Mutating a minibinder against a DUF7352 domain protein

The target is a DUF7352 domain-containing protein from Chryseobacterium.

Target sequence: MKTIYKYPLKTTDQQTITMHVGAEILKLKDQHGTPCLWVKLDTSNAVGDRTFLTFGTGHVLPENEMDYIGSYHLHNSELVFHVFEIL

Starting binder sequence: QGISAEEVRSMSYIAEVQPGSSLFEMILREASPSLLAKFIRYLKIAKREGILSSSQADAGLRAIEKRVEELKEELDEEEYEELEEAIEEYYQ

Folding the sequences together gives this model.
Amino acid sequence: MKTIYKYPLKTTDQQTITMHVGAEILKLKDQHGTPCLWVKLDTSNAVGDRTFLTFGTGHVLPENEMDYIGSYHLHNSELVFHVFEIL
Amino acid sequence: QGISAEEVRSMSYIAEVQPGSSLFEMILREASPSLLAKFIRYLKIAKREGILSSSQADAGLRAIEKRVEELKEELDEEEYEELEEAIEEYYQ
């Protein structure tokens, strides 16, 4: 079944989220102060782990190949976090 | 203790960040003096309630103390006094 899932993110330097294989991340957006990934997927597919990294502005990035996912803010935009997926 | 229950809930991500990590240090560089003082008060509550171990909370406090020392010439008197009060309260 093709559908859209929501996955809340933790504010941590690395986290793994289990998703159905082939899942397409549509956007990162906060919902009531919680950063979430909105993901298009097919529930008939097998599951696998995807790894996300979080950096603050000015953080030195690793050399790993990564896809940019998005950013979110905390405390009235006083804090800004950038999320990448490590490939 | 200078921090509301709503503010404590809004800071629950601090445990996920892991005090003393490089992400925590980046957060401290962006945080206002007022937010730093609230982080200190949160660490004491989190230590007391077992949300953070004593070593985690203490590592977080050490990182904030270092940041306050870096900022001290840029802080006005009220900001500095609030931070020093929060630090003192942590150790009580």

Every structure and binding effect described here is a computational prediction, not a measurement.

1. Problem: Are the binder mutations E16D and M26N together likely to hurt the interaction, relative to the starting design? Solution: No, they are predicted to help. In helix 1, D16 keeps its contacts with target K10 and T12 but loses a hydrogen bond to the T11 backbone. In helix 2, methionine lay against target G58 and H59, whereas N26 rests on G56 and hydrogen-bonds to the T57 backbone. Neither mutation can be credited alone. This candidate becomes the reference, the best design so far.

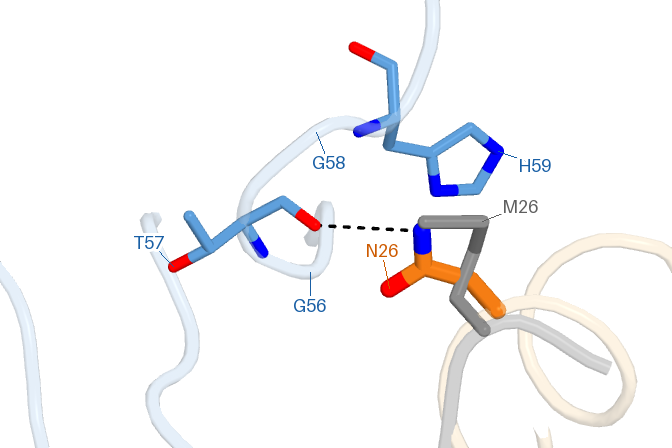
M26N beside target G56, T57, G58 and H59, with the old side chain gray, the new one orange and target residues blue. Throughout, dashed lines are the polar contacts of just the one model drawn; the text goes by what most predictions agree on, which may be fewer bonds.

2. Problem: Suppose someone swaps in Y13W. Would that be an upgrade for binding? Solution: No, a large predicted downgrade. The helix 1 tyrosine sits against target T11, L74 and H75 and hydrogen-bonds to H75. With tryptophan, the binder cannot be placed reliably, perhaps because the double ring is too bulky. The reference stands.

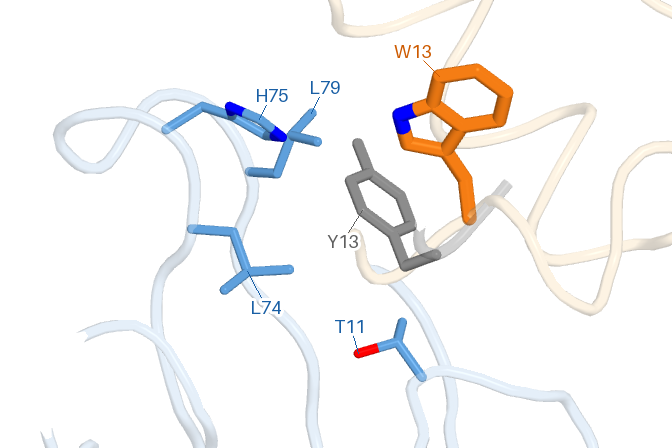
Y13W with target T11, L74, H75 and L79.

3. Problem: Categorise N26A: affinity-enhancing, affinity-reducing or affinity-neutral. Solution: Predicted to be about affinity-neutral. Alanine gives up the contact with target G56 and the hydrogen bond to T57, and touches H59 instead. That bond therefore seems dispensable here, at least with a small, helix-friendly replacement. The reference keeps N26.

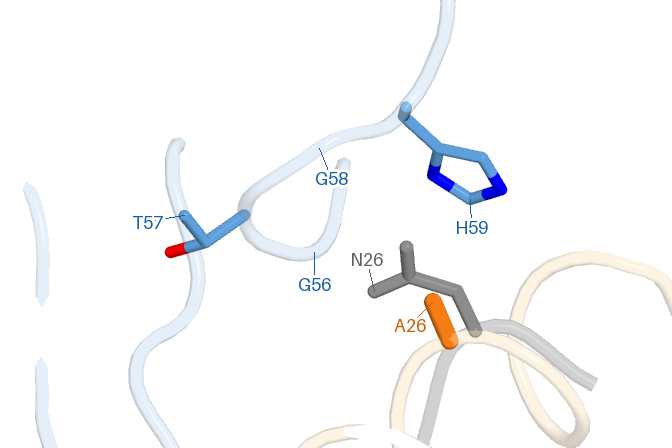
N26A with target G56, T57, G58 and H59.

4. Problem: Predict the outcome of E30Q on complex formation. Solution: It is predicted to be strongly favoured. The helix 2 glutamate only grazes target T57, E78 and L79. Glutamine settles against L79 and hydrogen-bonds to the V80 backbone, while binder S22 gains a hydrogen bond to target H59. Removing a negative charge near target E78 plausibly lets the side chain move in. This candidate is the new reference.

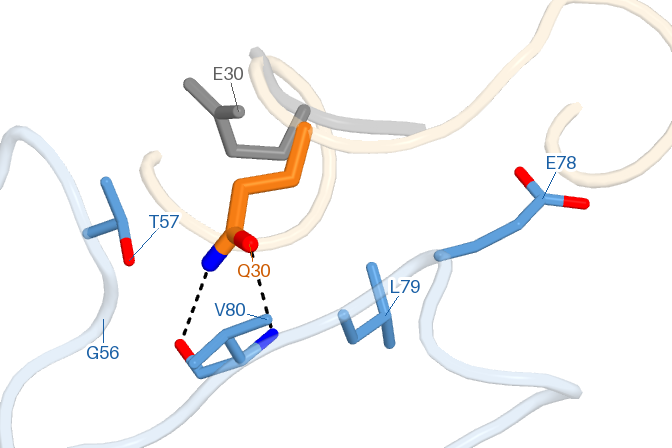
E30Q with target G56, T57, E78, L79 and V80.

5. Problem: Could you say whether Y13Q with S32Y is likely to hurt the interaction? Solution: Yes, the predicted harm is large. Q13 still touches target L74 and hydrogen-bonds to T11 and the G33 backbone, but leaves H75. In the binder's loop, Y32 leans on target E78 and keeps the backbone hydrogen bond, losing serine's side-chain bond. Binder E7 and I14 gain contacts while M11 and D16 lose theirs, suggesting that helix 1 shifts. Either mutation could be responsible, and neither is kept.

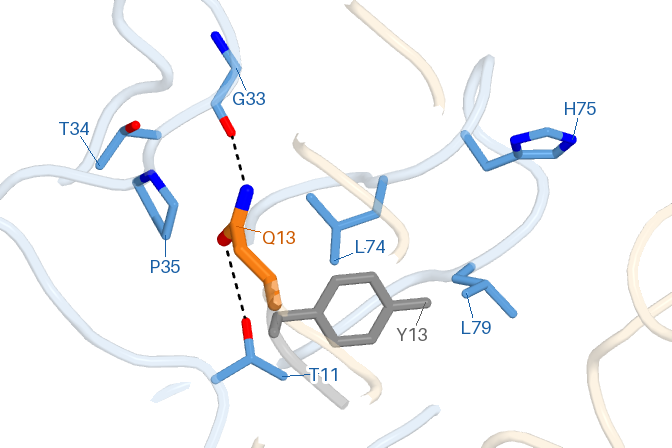
Y13Q with target T11, G33, L74 and H75.

6. Problem: Would swapping in L23N be an upgrade for binding? Solution: No, it is modelled as a severe downgrade. The helix 2 leucine nestles among target T12, F55, H59 and F81, and with asparagine no dependable binding arrangement emerges. A polar amide is probably a poor partner for the two phenylalanines. L23 stays.

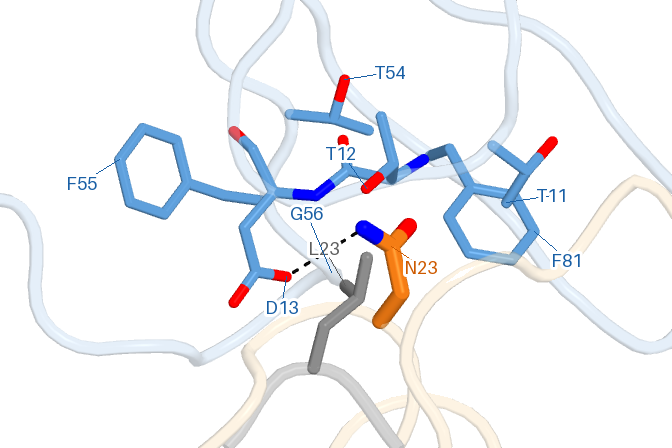
L23N with target T12, F55 and F81.

7. Problem: Is L23M with F39L affinity-enhancing, affinity-reducing or affinity-neutral? Solution: Affinity-reducing, by prediction. Methionine keeps target T12 and F81 but trades F55 and H59 for T11, D13 and T54. In helix 3, F39 only brushes target H75 and L79, and L39 makes no lasting contact. Leucine's shape may suit position 23 better, though F39L could also carry the cost. The reference is unchanged.

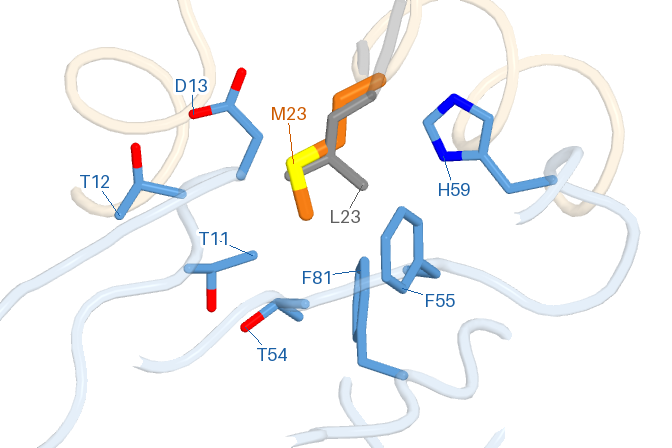
L23M with target T11, T12, D13, T54, F55, H59 and F81.

8. Problem: Predict how Y13T with A31P affects complex formation. Solution: It is predicted to be strongly disfavoured, and the binder's position becomes uncertain. Threonine lacks the ring that lay on target T11, L74 and H75. Binder A31 has only marginal contact with target E78 and L79, but proline could distort its loop. The two effects cannot be separated, and both mutations are dropped.

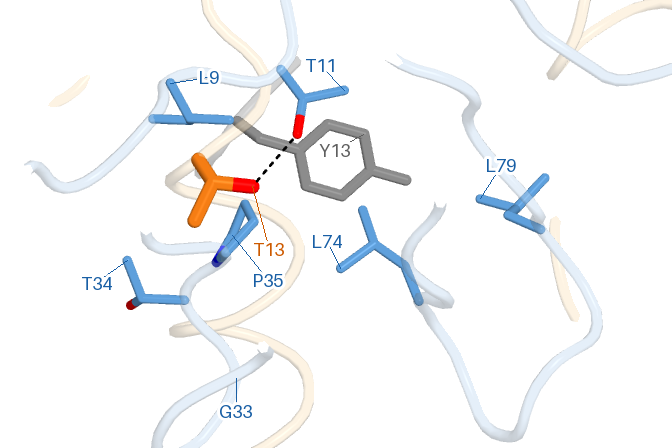
Y13T with target T11, L74 and L79.

9. Problem: Is Q30L likely to hurt the interaction with the target? Solution: Yes, it likely does. Leucine lies against target G56 and T57, giving up glutamine's contact with L79 and hydrogen bond to V80. New contacts from binder L23 to target T11, and from binder N26 to the target G56 backbone, apparently do not compensate. Being uncharged seems insufficient at position 30, so Q30 remains.

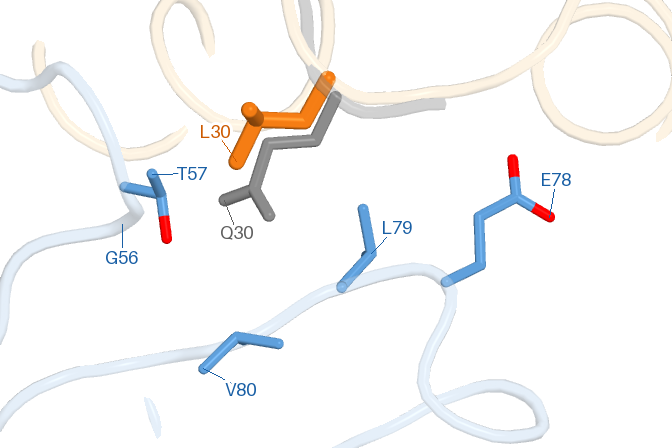
Q30L with target G56, T57, L79 and V80.

10. Problem: Suppose Q30E and F39W go in together. Is that an upgrade? Solution: No, a large downgrade in predicted binding. Glutamate again hardly reaches target E78 and L79, the V80 bond disappears, and W39 finds no stable contact. Binder S22 and L23 both lose target H59, with L23 picking up T11, D13 and T54. Candidate 4 suggests that the returning glutamate could explain the loss, although W39 may contribute. The reference holds.

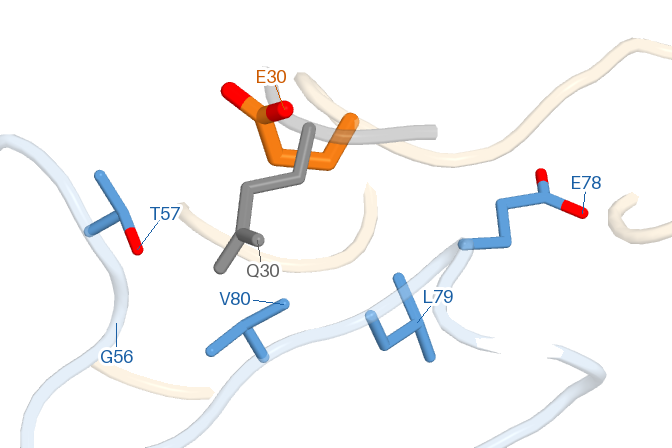
Q30E with target E78, L79 and V80.

11. Problem: Categorise N26I with R41L as affinity-enhancing, affinity-reducing or affinity-neutral. Solution: Strongly affinity-reducing in the model. Isoleucine keeps the contacts that asparagine makes in this reference with target G56 and H59, but cannot hydrogen-bond to T57. Since alanine managed without that bond, isoleucine's branched shape may matter more. Position 41, in helix 3, has no consistent target contact either way, but R41L could affect the binder itself. Neither is adopted.

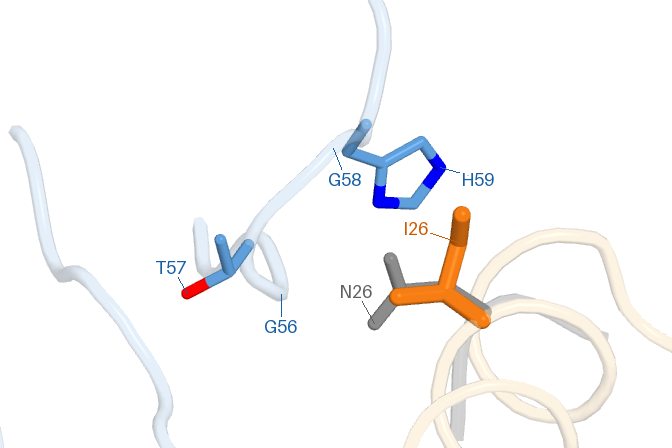
N26I with target G56, T57 and H59.

12. Problem: Predict the outcome of Q30M on complex formation. Solution: It is predicted to be roughly unaffected. Methionine loses the hydrogen bond to target V80 but keeps L79 and adds G56 and F81. Binder N26 gains a bond to the target G56 backbone, and binder L23 loses target H59. A long, flexible, neutral side chain can apparently replace the V80 bond with packing. The reference retains Q30.

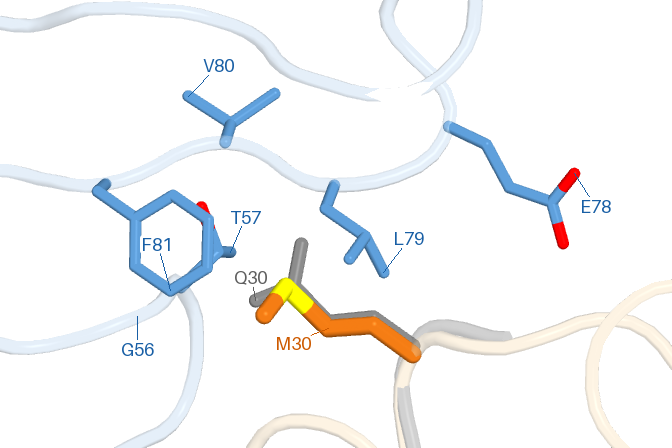
Q30M with target G56, L79, V80 and F81.

13. Problem: Could you tell me whether N26T is likely to hurt the interaction? Solution: Yes, it likely hurts a great deal. Threonine keeps only target G56, losing H59 and the bond to T57, and binder L23 also leaves target H59. Like isoleucine, threonine branches right beside the backbone, which may strain helix 2 or its fit to this target loop. N26 stays.

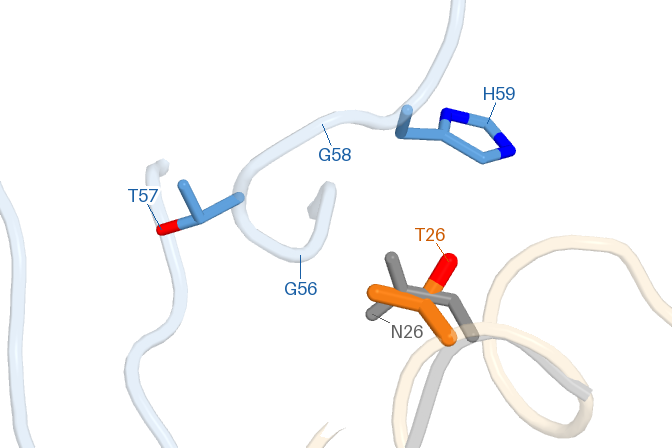
N26T with target G56, T57 and H59.

14. Problem: Suppose someone swaps in Y13G. Would binding be upgraded? Solution: No, a steep downgrade is predicted. Glycine makes a backbone hydrogen bond to target T11, but all of tyrosine's packing and its bond to H75 vanish. Binder M11 also loses target H75. The ring appears to be an anchor, and glycine may loosen helix 1 as well. Y13 is kept.

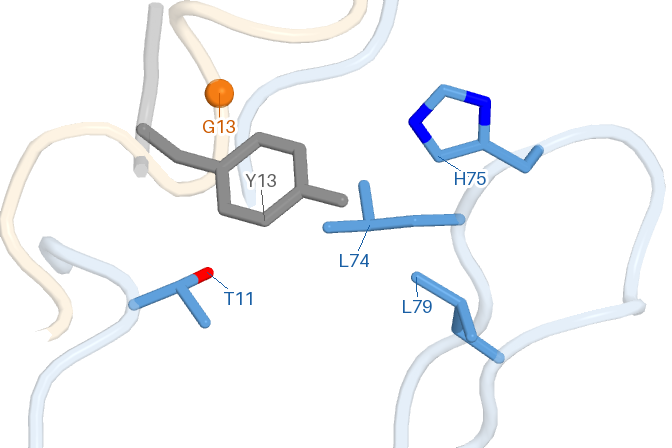
Y13G with target T11, L74 and H75.

15. Problem: Is D16L with Q30Y affinity-enhancing, affinity-reducing or affinity-neutral? Solution: It is predicted to be strongly affinity-reducing. No trustworthy complex emerges, so the new contacts are unknown. Leucine removes a negative charge beside target K10, and tyrosine may be too bulky where glutamine meets target L79 and V80. Either could be the cause, and the reference stands.

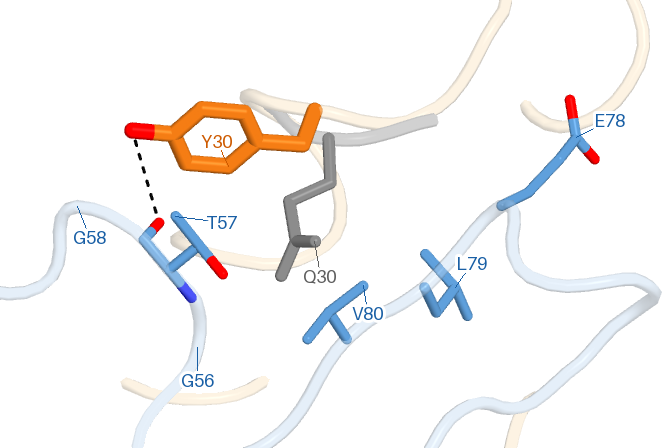
Q30Y with target G56, T57, L79 and V80.

16. Problem: Predict the effect of S10Q with Y13F on complex formation. Solution: It is predicted to be disfavoured. In helix 1, S10 scarcely meets target H75, whereas Q10 hydrogen-bonds to it through the binder's backbone. F13 keeps target T11, L74 and H75 and adds L79, but loses tyrosine's bond to H75. The loss is milder than with other position 13 candidates, suggesting that the ring does much of the work and the hydroxyl adds to it, though S10Q clouds the comparison. Neither is kept.

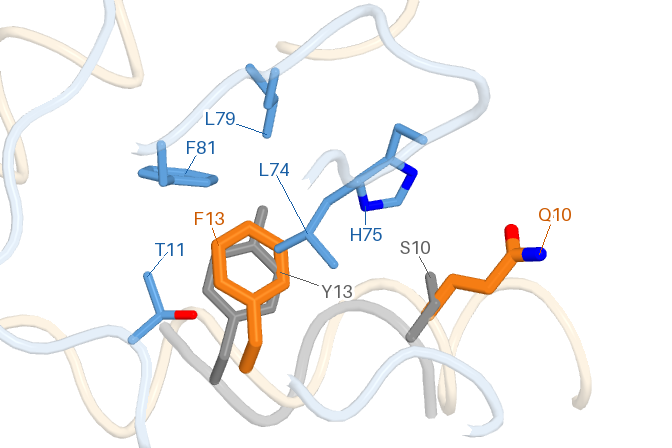
Y13F and S10Q with target T11, L74, H75 and L79.

17. Problem: Is Q30D likely to hurt the interaction? Solution: Yes, considerably, according to the prediction. Aspartate only skims target E78 and L79 and makes no bond to V80. Binder D16, L23 and N26 lose their links to target K10, H59 and T57 respectively, while binder S22 and L23 gain packing on target H59 and T54. As with glutamate, repulsion from target E78 is a plausible cause, compounded by shorter reach. Q30 remains.

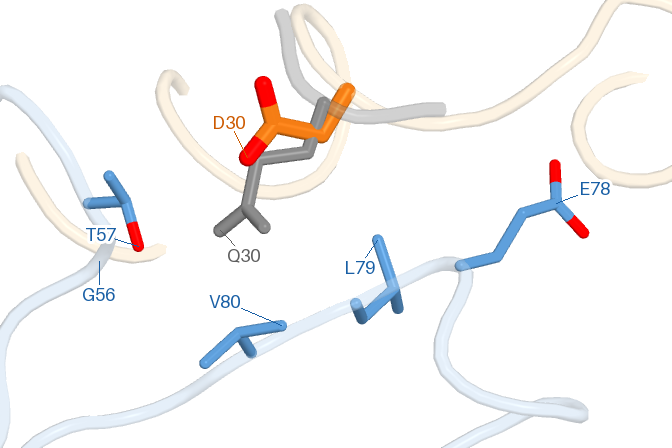
Q30D with target E78, L79 and V80.

18. Problem: Would swapping in L35V be an upgrade for binding? Solution: No, a large computed downgrade. The helix 3 leucine spans target H75, E78 and L79, but valine touches only H75. It is probably too short to cover this patch, and is also less suited to a helix. The reference keeps L35.

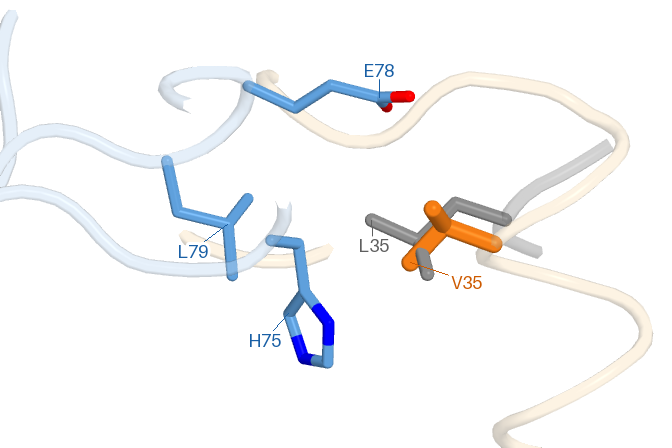
L35V with target H75, E78 and L79.

The best design overall is candidate 4, carrying E16D, M26N and E30Q. Its interface is modelled with confidence, and its predicted binding is far better than that of the starting design.

Final binder sequence: QGISAEEVRSMSYIADVQPGSSLFENILRQASPSLLAKFIRYLKIAKREGILSSSQADAGLRAIEKRVEELKEELDEEEYEELEEAIEEYYQ

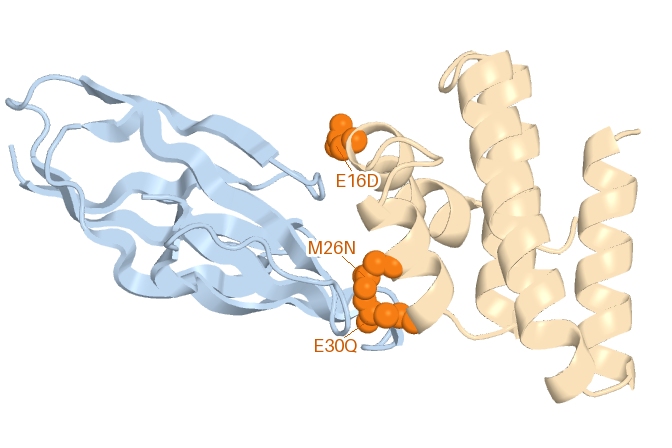
The whole final complex, with the target pale blue, the binder pale orange and the side chains that differ from the start as orange spheres.

For this target, the predictions favour three anchors on the binder: tyrosine at 13 against target T11, L74 and H75; leucine at 23 against target F55 and F81; and leucine at 35 across target H75, E78 and L79. Binder position 30 does best with a long, neutral, unbranched side chain that reaches target L79, either glutamine or methionine. Position 26 suits asparagine, and alanine does about as well in the one setting tried.

The favoured design also keeps binder D16 beside target K10, V17 paired with the target T11 backbone, and I27 on target L79 and F81. Binder M11, S22 and S32 meet target H75, H59 and E78 respectively. None of these six is tested alone.

The predictions argue against removing or enlarging the ring at binder position 13, a polar residue at 23, a shorter one at 35, threonine and possibly isoleucine at 26, and leucine or, above all, a negative charge at 30.